The target was 7,8-dihydroneopterin aldolase from Legionellales, an enzyme of folate biosynthesis; the chain modelled may be only one domain of it. The binder was a minibinder of 63 residues, built from three helices. Each step altered one or more binder residues in the best design so far, here called the working design. All structures were computed models, and whether a change strengthened, weakened or preserved binding was likewise judged by computation, not by experiment.

Target sequence: MDTLSIHQLKLMTLIGINPDERINPQMLTMDIVMQYDASHAIHSDDINHAINYANVTSAIEQLTQTTHFNLIEALAERTCELLLTKFPIGSITLTINKQPVDMPNIDHVSIAITRTCSVPIL

Starting design: PNPHEIKRTKALIAYLEPIVAEGSEDARSFVEQARAGLRSGNGFVRFEAYYRALRFYEDYKRQ

Predicted complex (target, then binder):
Amino acid sequence: MDTLSIHQLKLMTLIGINPDERINPQMLTMDIVMQYDASHAIHSDDINHAINYANVTSAIEQLTQTTHFNLIEALAERTCELLLTKFPIGSITLTINKQPVDMPNIDHVSIAITRTCSVPIL
Amino acid sequence: PNPHEIKRTKALIAYLEPIVAEGSEDARSFVEQARAGLRSGNGFVRFEAYYRALRFYEDYKRQ
């Protein structure tokens, strides 16, 4: 298994439970670590056999524009399941970093989750 | 939908079919929605149907 990583993907989305957070988009970042078999991409030098990180970031951006979450945990879970559905990923570890509102003494809070596909391809 | 999405959705449906056969109306509804999602031209409708069915299946397995 090989690793493709996207570091510090910046997203503007509605996130959080406070009333101001429901109407004012906030910047958050994602670190996305994807385990997959890169052997076909390596031997062919062909993007059609690789995970295209531009398509990964586009899928995430579309999710955050279409669906708004209260909790970074929920956003993380939905993002992992979206990516596992659309791309041939064996395992994904996703970290979301959020700067809490009105807490200048904290740089960020984060949630990190790891998911694998629970339904094997037949 | 791309080939990987199709394979994922068909696999989930196949794992739900025994639960449908046991008489679960919830499983039947989720299978129907997942199938409708495969026919949809809207990727978000398709993913939402898939995700709801997946949550049901994972909850069922946990019991």

The site on the target combined helical surface with loops. Its helical part ran from Gln62 to Thr66 and from Glu77 to Lys86, and offered both acidic residues (Glu77, Glu81) and basic ones (Arg78, Lys86). Beside it lay Phe87 and Pro88, and a loop from Cys117 to Leu122 that was largely hydrophobic and exposed some of its backbone to hydrogen bonding. The starting design met this surface with its first and third helices. Helix 1 lay along Thr85 to Pro88 and the 117–122 loop, while helix 3 covered Arg78, Glu81 and their neighbors.

The first step combined three changes, E5D/L12Y/E58V. In the starting design, Glu5 of helix 1 packed against the target's Thr85 and formed a salt bridge with its Lys86, and Leu12 packed against Val119. Glu58 of helix 3 hydrogen-bonded to Ser118 but sat close to the like charges of Glu77 and Glu81. A quick computational pass on the trio suggested that it hurt binding badly, and the starting design remained the working design. The model gave no dependable placement for the new side chains, so the large predicted loss could not be divided among them.

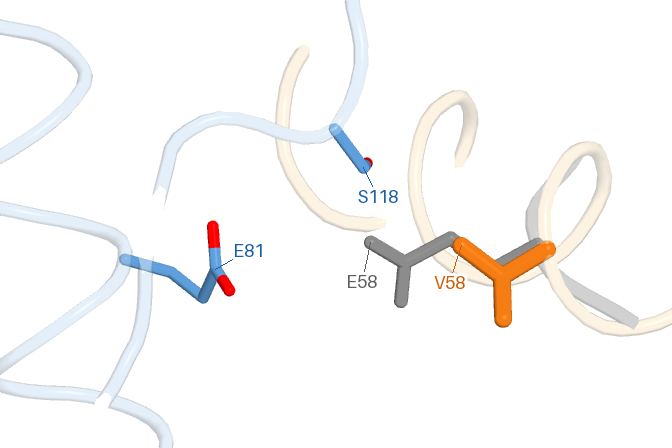
Close-up of E58V, laid onto the earlier design's pose, with the old side chain in gray, the new one in orange and the target's Glu81 and Ser118 in blue. Only one of the repeated predictions is pictured each time, with dashes for its possible hydrogen bonds; a bond that most other predictions lack is treated as absent in the text.

The second step was H4K, at the start of helix 1. His4 hydrogen-bonded through its side chain to the backbone of the target's Leu84 and Phe87, and packed against Lys86, Phe87 and Pro88. Relative to the working design, H4K was predicted to disfavor complex formation strongly, and it was not kept. No reliable pose emerged for Lys4. A likely reason is charge, since the change set a second lysine beside the target's Lys86.

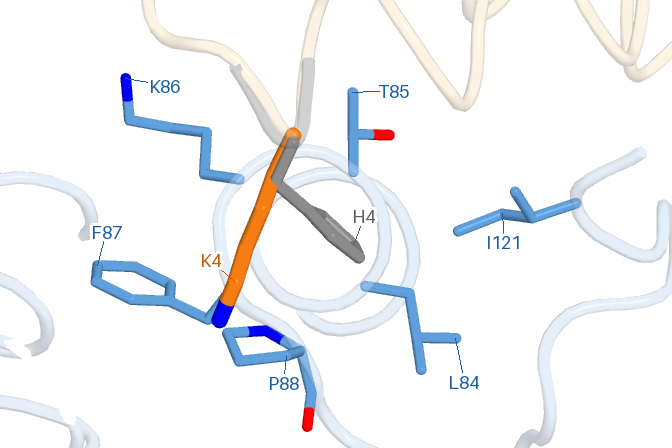
Close-up of H4K, laid onto the earlier design's pose, near the target's Leu84, Thr85, Lys86, Phe87, Pro88 and Ile121.

The third step, N2L, altered the loop ahead of helix 1, where the side chain of Asn2 hydrogen-bonded to the backbone of the target's Lys86. With N2L introduced, the complex was predicted to be weaker, and the working design stood. Leu2 made no lasting contact with the target. Glu5 gained a backbone-to-backbone hydrogen bond with Thr85, while Tyr57 lost its packing on Val119. Leucine has no polar group in its side chain with which to replace the lost hydrogen bond, which probably accounts for at least part of the decline.

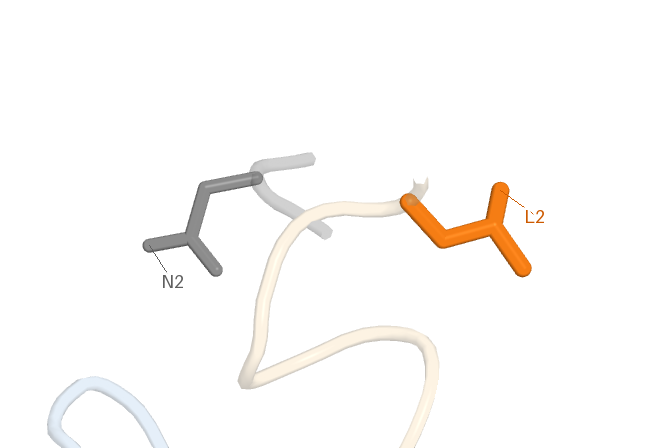
Close-up of N2L, with the old binder laid onto the new pose and no target residue near enough to be drawn.

The fourth step returned to position 5 with a single change, E5L. Glu5 still packed on Thr85 and paired with Lys86 of the target. The quick pass on E5L indicated a large loss of predicted binding, and the change was dropped. The new side chain could not be placed with confidence. Leucine carries no charge, so the salt bridge with Lys86 could not be kept, and this seems the likeliest cause.

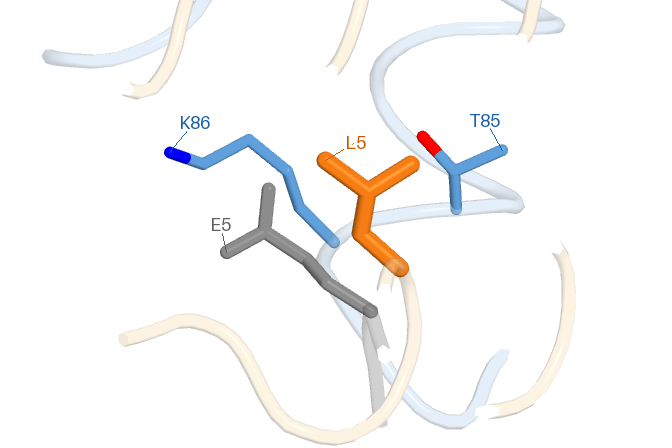
Close-up of E5L beside the target's Thr85 and Lys86.

The fifth step was Y57N. Tyr57, on helix 3, packed against the target's Val119. Relative to the working design, Y57N appeared to leave predicted complex formation about the same, and the tyrosine was retained. Asn57 made only slight contact with Val119, and two contacts elsewhere disappeared, those of Leu12 with Val119 and of Tyr15 with Leu122. The contacts alone do not explain why so much lost packing cost so little.

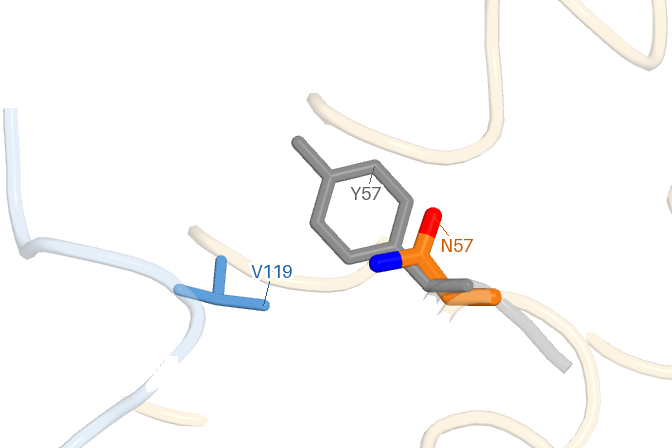
Close-up of Y57N beside the target's Val119.

The sixth step was F44I, near the start of helix 3, where Phe44 packed against the target's Thr66. With F44I in place, the complex was predicted to be tighter, and the variant became the working design. Ile44 touched Gln62 and Leu63 as well as Thr66, although Glu5 no longer packed on Thr85. The smaller aliphatic side chain may simply have suited this patch better than the bulky aromatic ring.

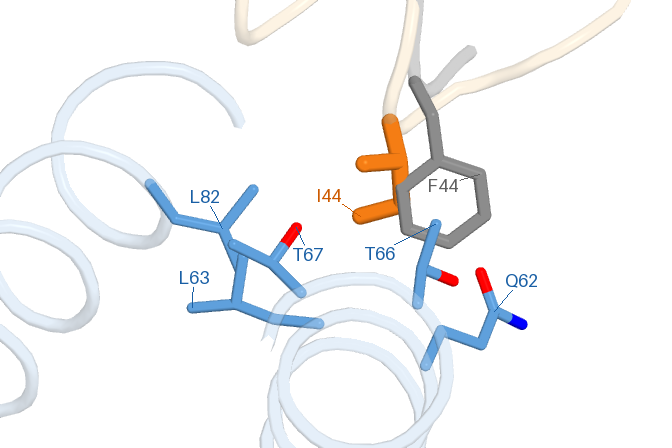
Close-up of F44I among the target's Gln62, Leu63, Thr66, Thr67 and Leu82.

The seventh step, R55K, exchanged one basic residue for another. Arg55 on helix 3 formed a salt bridge with the target's Glu77. The quick pass on R55K suggested that it helped predicted binding, and the change was carried forward. Lys55 paired with both Glu77 and Glu81, which may explain the gain, as a positive charge there answered two acidic residues. Glu58 also came to pack on Ser118, while Leu12 lost its contact with Val119.

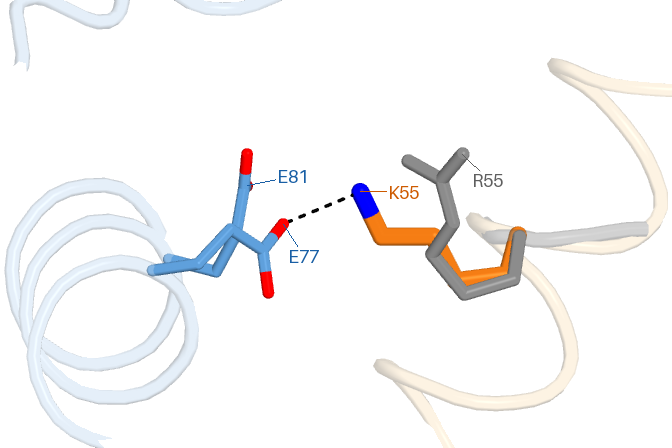
Close-up of R55K beside the target's Glu77 and Glu81.

The eighth step joined R8M/A11S/Y57W. Arg8 on helix 1 packed against the target's Thr85, Cys117 and Ile121, and its side chain hydrogen-bonded to the backbone of Val119. Ala11, one turn further along, made only light contact with Val119, Pro120 and Ile121, and Tyr57 packed on Val119. Relative to the working design, the trio was predicted to favor complex formation, and all three changes were adopted. Met8 kept the packing but not the hydrogen bond, Ser11 packed on Ile121 and hydrogen-bonded to the backbone of Leu122, and Trp57 still packed on Val119. Leu12 regained Val119, Tyr15 added a hydrogen bond to the backbone of Pro120, and Glu58 lost its packing on Ser118. The new polar contact at Ser11 may have contributed, but the step did not separate the three.

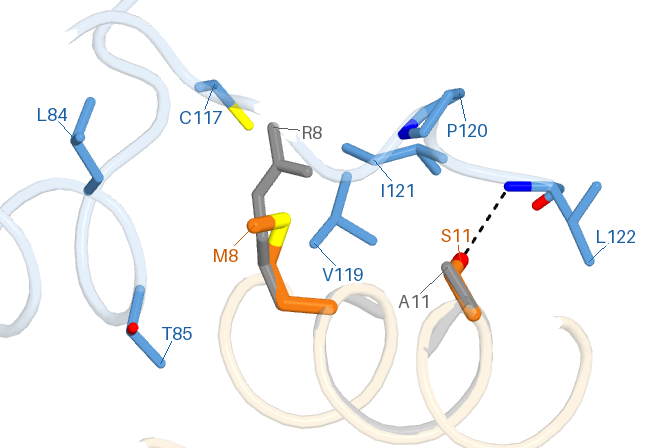
Close-up of R8M and A11S near the target's Leu84, Thr85, Cys117, Val119, Pro120, Ile121 and Leu122.

The ninth step was F30Y, on helix 2, where Phe30 had no lasting contact with the target. With F30Y introduced, the complex was predicted to be no different, and the working design was left unchanged. Tyr30 did not reach the target either, which fits the flat result.

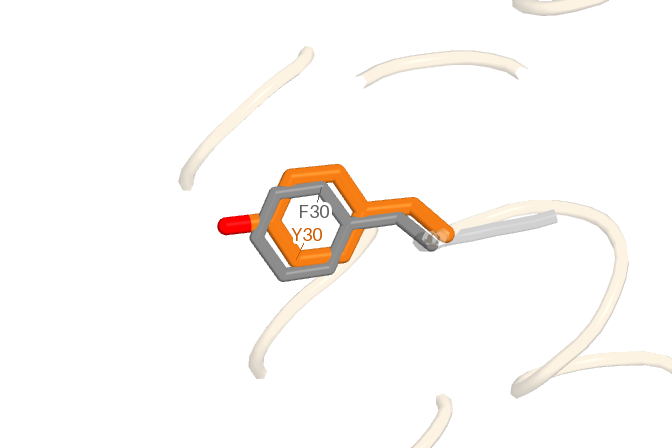
Close-up of F30Y, with no target residue near enough to be drawn.

The tenth step was Y51S. By this stage Tyr51, in the middle of helix 3, packed against the target's Glu77, Arg78 and Glu81. The quick pass on Y51S pointed to a large drop in predicted binding, and the tyrosine stayed. Ser51 hydrogen-bonded to Arg78, but Leu12 lost Val119 and Lys55 lost both of its salt bridges. The small serine probably could not replace the broad surface of the aromatic ring.

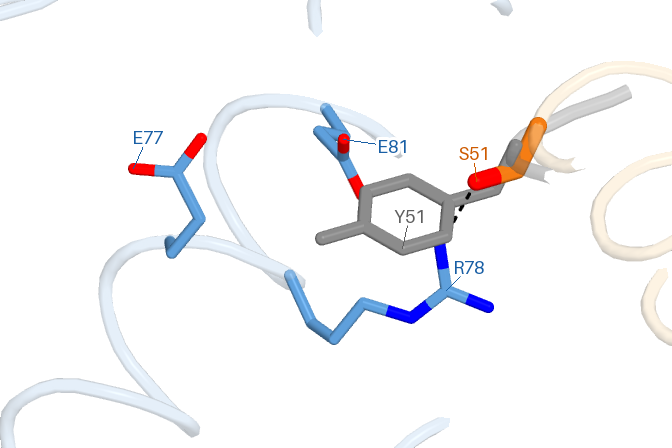
Close-up of Y51S beside the target's Glu77, Arg78 and Glu81.

The eleventh step grouped I6V/S24N/D26E, at one position on helix 1, one in a loop and one on helix 2. None of the three original residues held a steady contact with the target. Relative to the working design, the group was predicted to leave complex formation essentially unaffected, and it was not taken up. The replacements also stayed clear of the target, consistent with positions that have little direct part in binding.

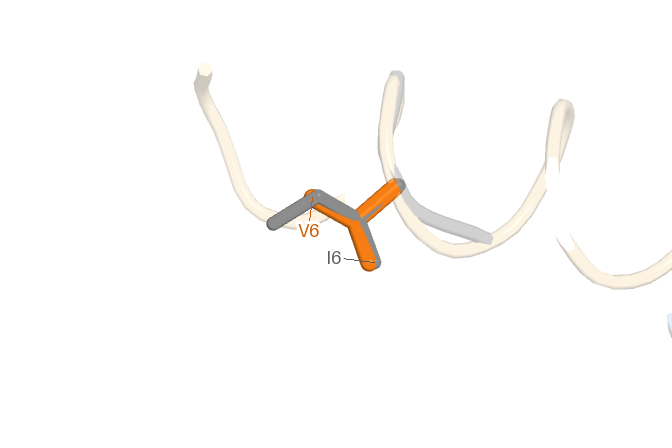
Close-up of I6V, with no target residue near enough to be drawn.

The twelfth step was S11Q. Ser11 packed on the target's Ile121 and hydrogen-bonded to the backbone of Leu122. With S11Q introduced, the complex was predicted to be weaker, and Ser11 was kept. Gln11 packed on Val119 and Ile121 but lost the hydrogen bond to Leu122. His4 gained one to the backbone of Leu84, while Leu12 lost Val119 and Leu54 lost Glu81. The longer glutamine was perhaps too large to sit here without disturbing its neighbors.

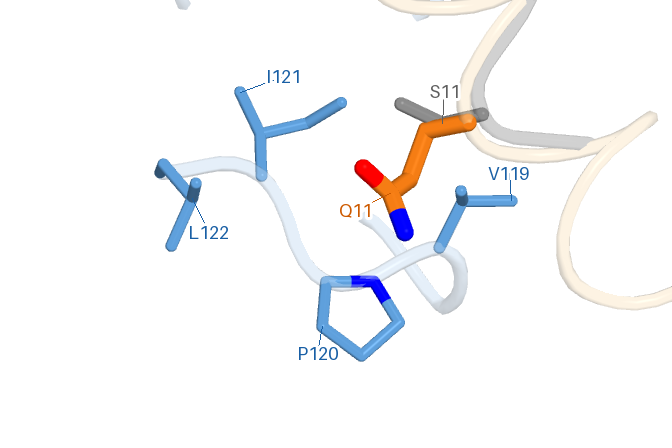
Close-up of S11Q near the target's Val119, Pro120, Ile121 and Leu122.

The thirteenth step, Y51E, revisited the tyrosine that packed on Glu77, Arg78 and Glu81. The quick pass on Y51E again suggested severe harm to predicted binding, and the working design was unchanged. Glu51 still packed on Arg78 and Glu81, but its charge lay close to the like charge of Glu81. Glu48 lost its salt bridge with Arg78, and the contacts of Leu12 with Val119 and of Leu54 with Glu81 also went. As with serine, the aromatic surface was gone, and here a probable repulsion was added.

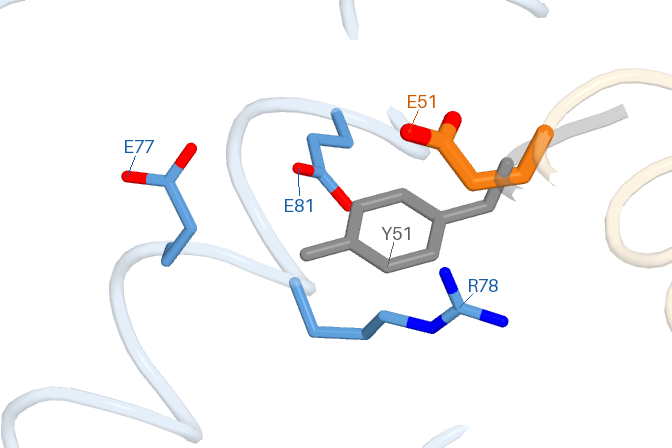
Close-up of Y51E beside the target's Glu77, Arg78 and Glu81.

The fourteenth step combined P18A/F30Y/G41D, on helix 1, on helix 2 and in a loop. Pro18, Phe30 and Gly41 all lacked steady contact with the target. Relative to the working design, the combination was predicted to make little difference to complex formation, and it was set aside. The new residues made no steady contact either. Lys7 lost its packing on Ile121 and Lys55 its salt bridge with Glu81, losses that apparently mattered little to the prediction.

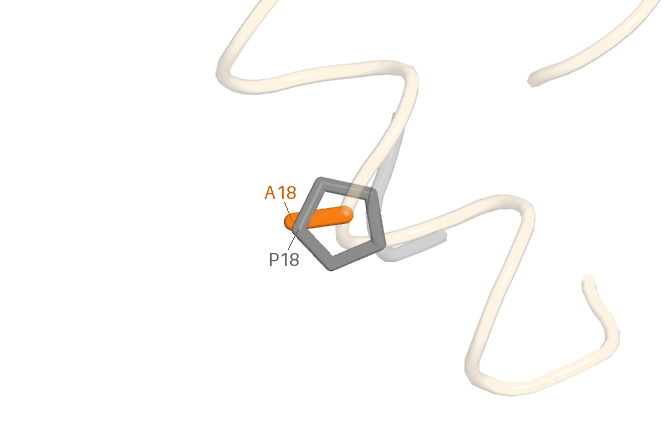
Close-up of P18A, with no target residue near enough to be drawn.

The fifteenth step was Y15L/I44Q/E48Q. Tyr15 on helix 1 packed against the target's Val119, Pro120 and Leu122 and hydrogen-bonded to the backbone of Pro120. Ile44 packed on Gln62, Leu63 and Thr66, and Glu48 formed a salt bridge with Arg78. With the three introduced, the complex was predicted to be much weaker, and none was kept. No trustworthy pose was obtained. The changes removed an aromatic ring, a hydrophobic side chain and a negative charge together, so the blame cannot be apportioned.

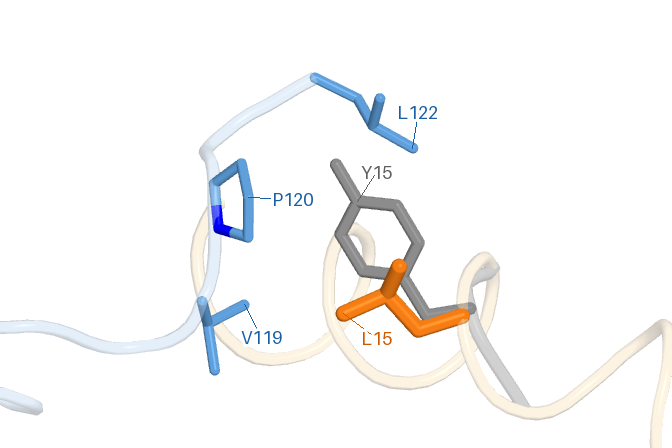
Close-up of Y15L, laid onto the earlier design's pose, near the target's Val119, Pro120 and Leu122.

The sixteenth step was K7E/Y15Q/E48K. Lys7 on helix 1 packed on the target's Ile121, while Tyr15 and Glu48 held the contacts just described. The quick pass on this set indicated that it, too, was strongly detrimental to predicted binding, and the working design stood. Again the modelled placement was too uncertain to read contacts from. E48K put a positive charge where Glu48 had faced Arg78, a plausible source of repulsion, though its share of the loss is unknown.

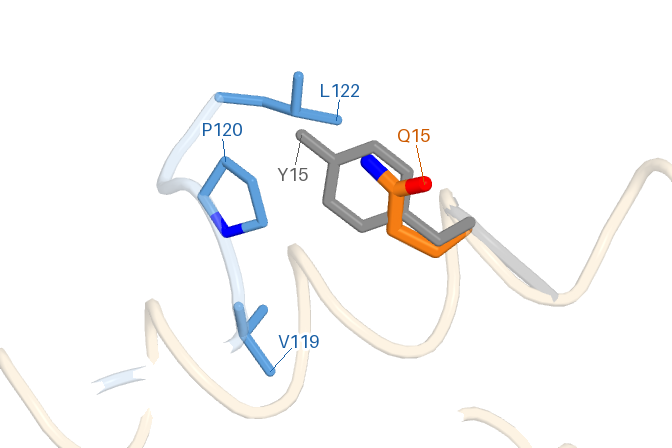
Close-up of Y15Q, laid onto the earlier design's pose, near the target's Val119, Pro120 and Leu122.

The seventeenth step was K10L, on helix 1, where Lys10 made no steady contact with the target. Relative to the working design, K10L was predicted to leave complex formation about as it was, and the lysine remained. Leu10 did not touch the target, and Lys55 lost its salt bridge with Glu81. A side chain directed at no part of the target would be expected to matter little.

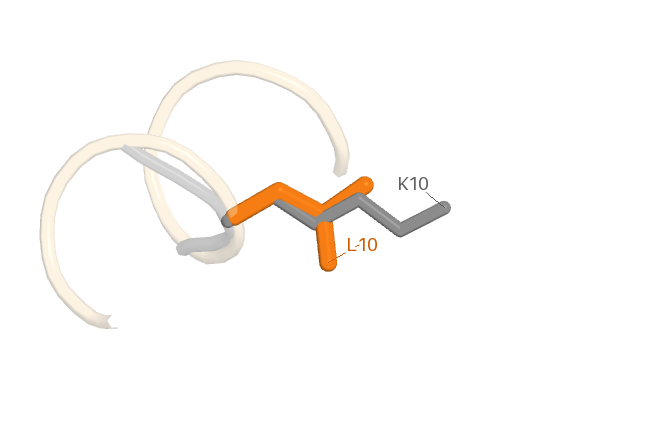
Close-up of K10L, with no target residue near enough to be drawn.

The best design overall was therefore the one reached at the eighth step, carrying R8M, A11S, F44I, R55K and Y57W. It was predicted to bind far better than the starting design, with a confidently modelled interface.

Final design: PNPHEIKMTKSLIAYLEPIVAEGSEDARSFVEQARAGLRSGNGIVRFEAYYRALKFWEDYKRQ

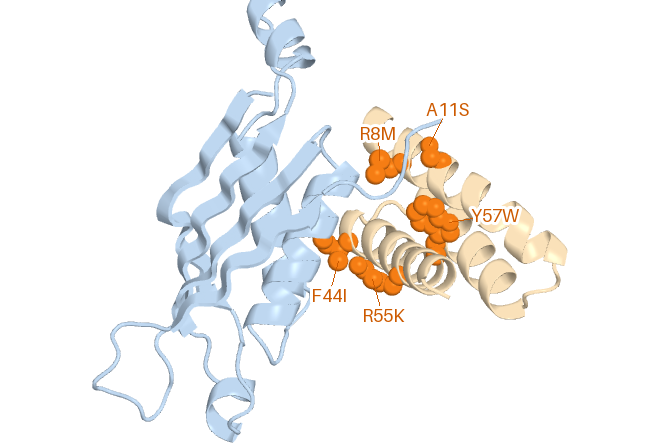
The whole final complex, with the target in pale blue, the binder in pale orange and the side chains that differ from the starting design as orange spheres.

Taken together, the predictions favored a binder that met this target with two helices of different character. Along helix 1, they favored a side chain at position 2 that could hydrogen-bond to the backbone of Lys86, histidine rather than lysine at position 4, and an acidic residue at position 5 to pair with Lys86; whether aspartate would serve there is unclear, as it was tried only alongside other changes. At position 11 a small polar serine was preferred to glutamine. Tyr15 appeared valuable against the 117–122 loop, but it was replaced only in combinations.

On helix 3, the clearest requirement was the aromatic ring of Tyr51 over Glu77, Arg78 and Glu81, since neither a small polar residue nor an acidic one could stand in for it. Isoleucine was favored over phenylalanine at position 44, and lysine over arginine at position 55, facing the two glutamates. Glu48 probably helps by pairing with Arg78, though its replacements were never tested alone. Position 57 was more forgiving: asparagine did about as well as tyrosine, and the benefit of tryptophan was not separated from its companions. Positions without steady contact, such as 10 and 30, tolerated change but offered no predicted gain. What the predictions advise against is adding positive charge beside Lys86, negative charge beside Glu81, or giving up the polar and charged contacts that hold the start of helix 1 in place.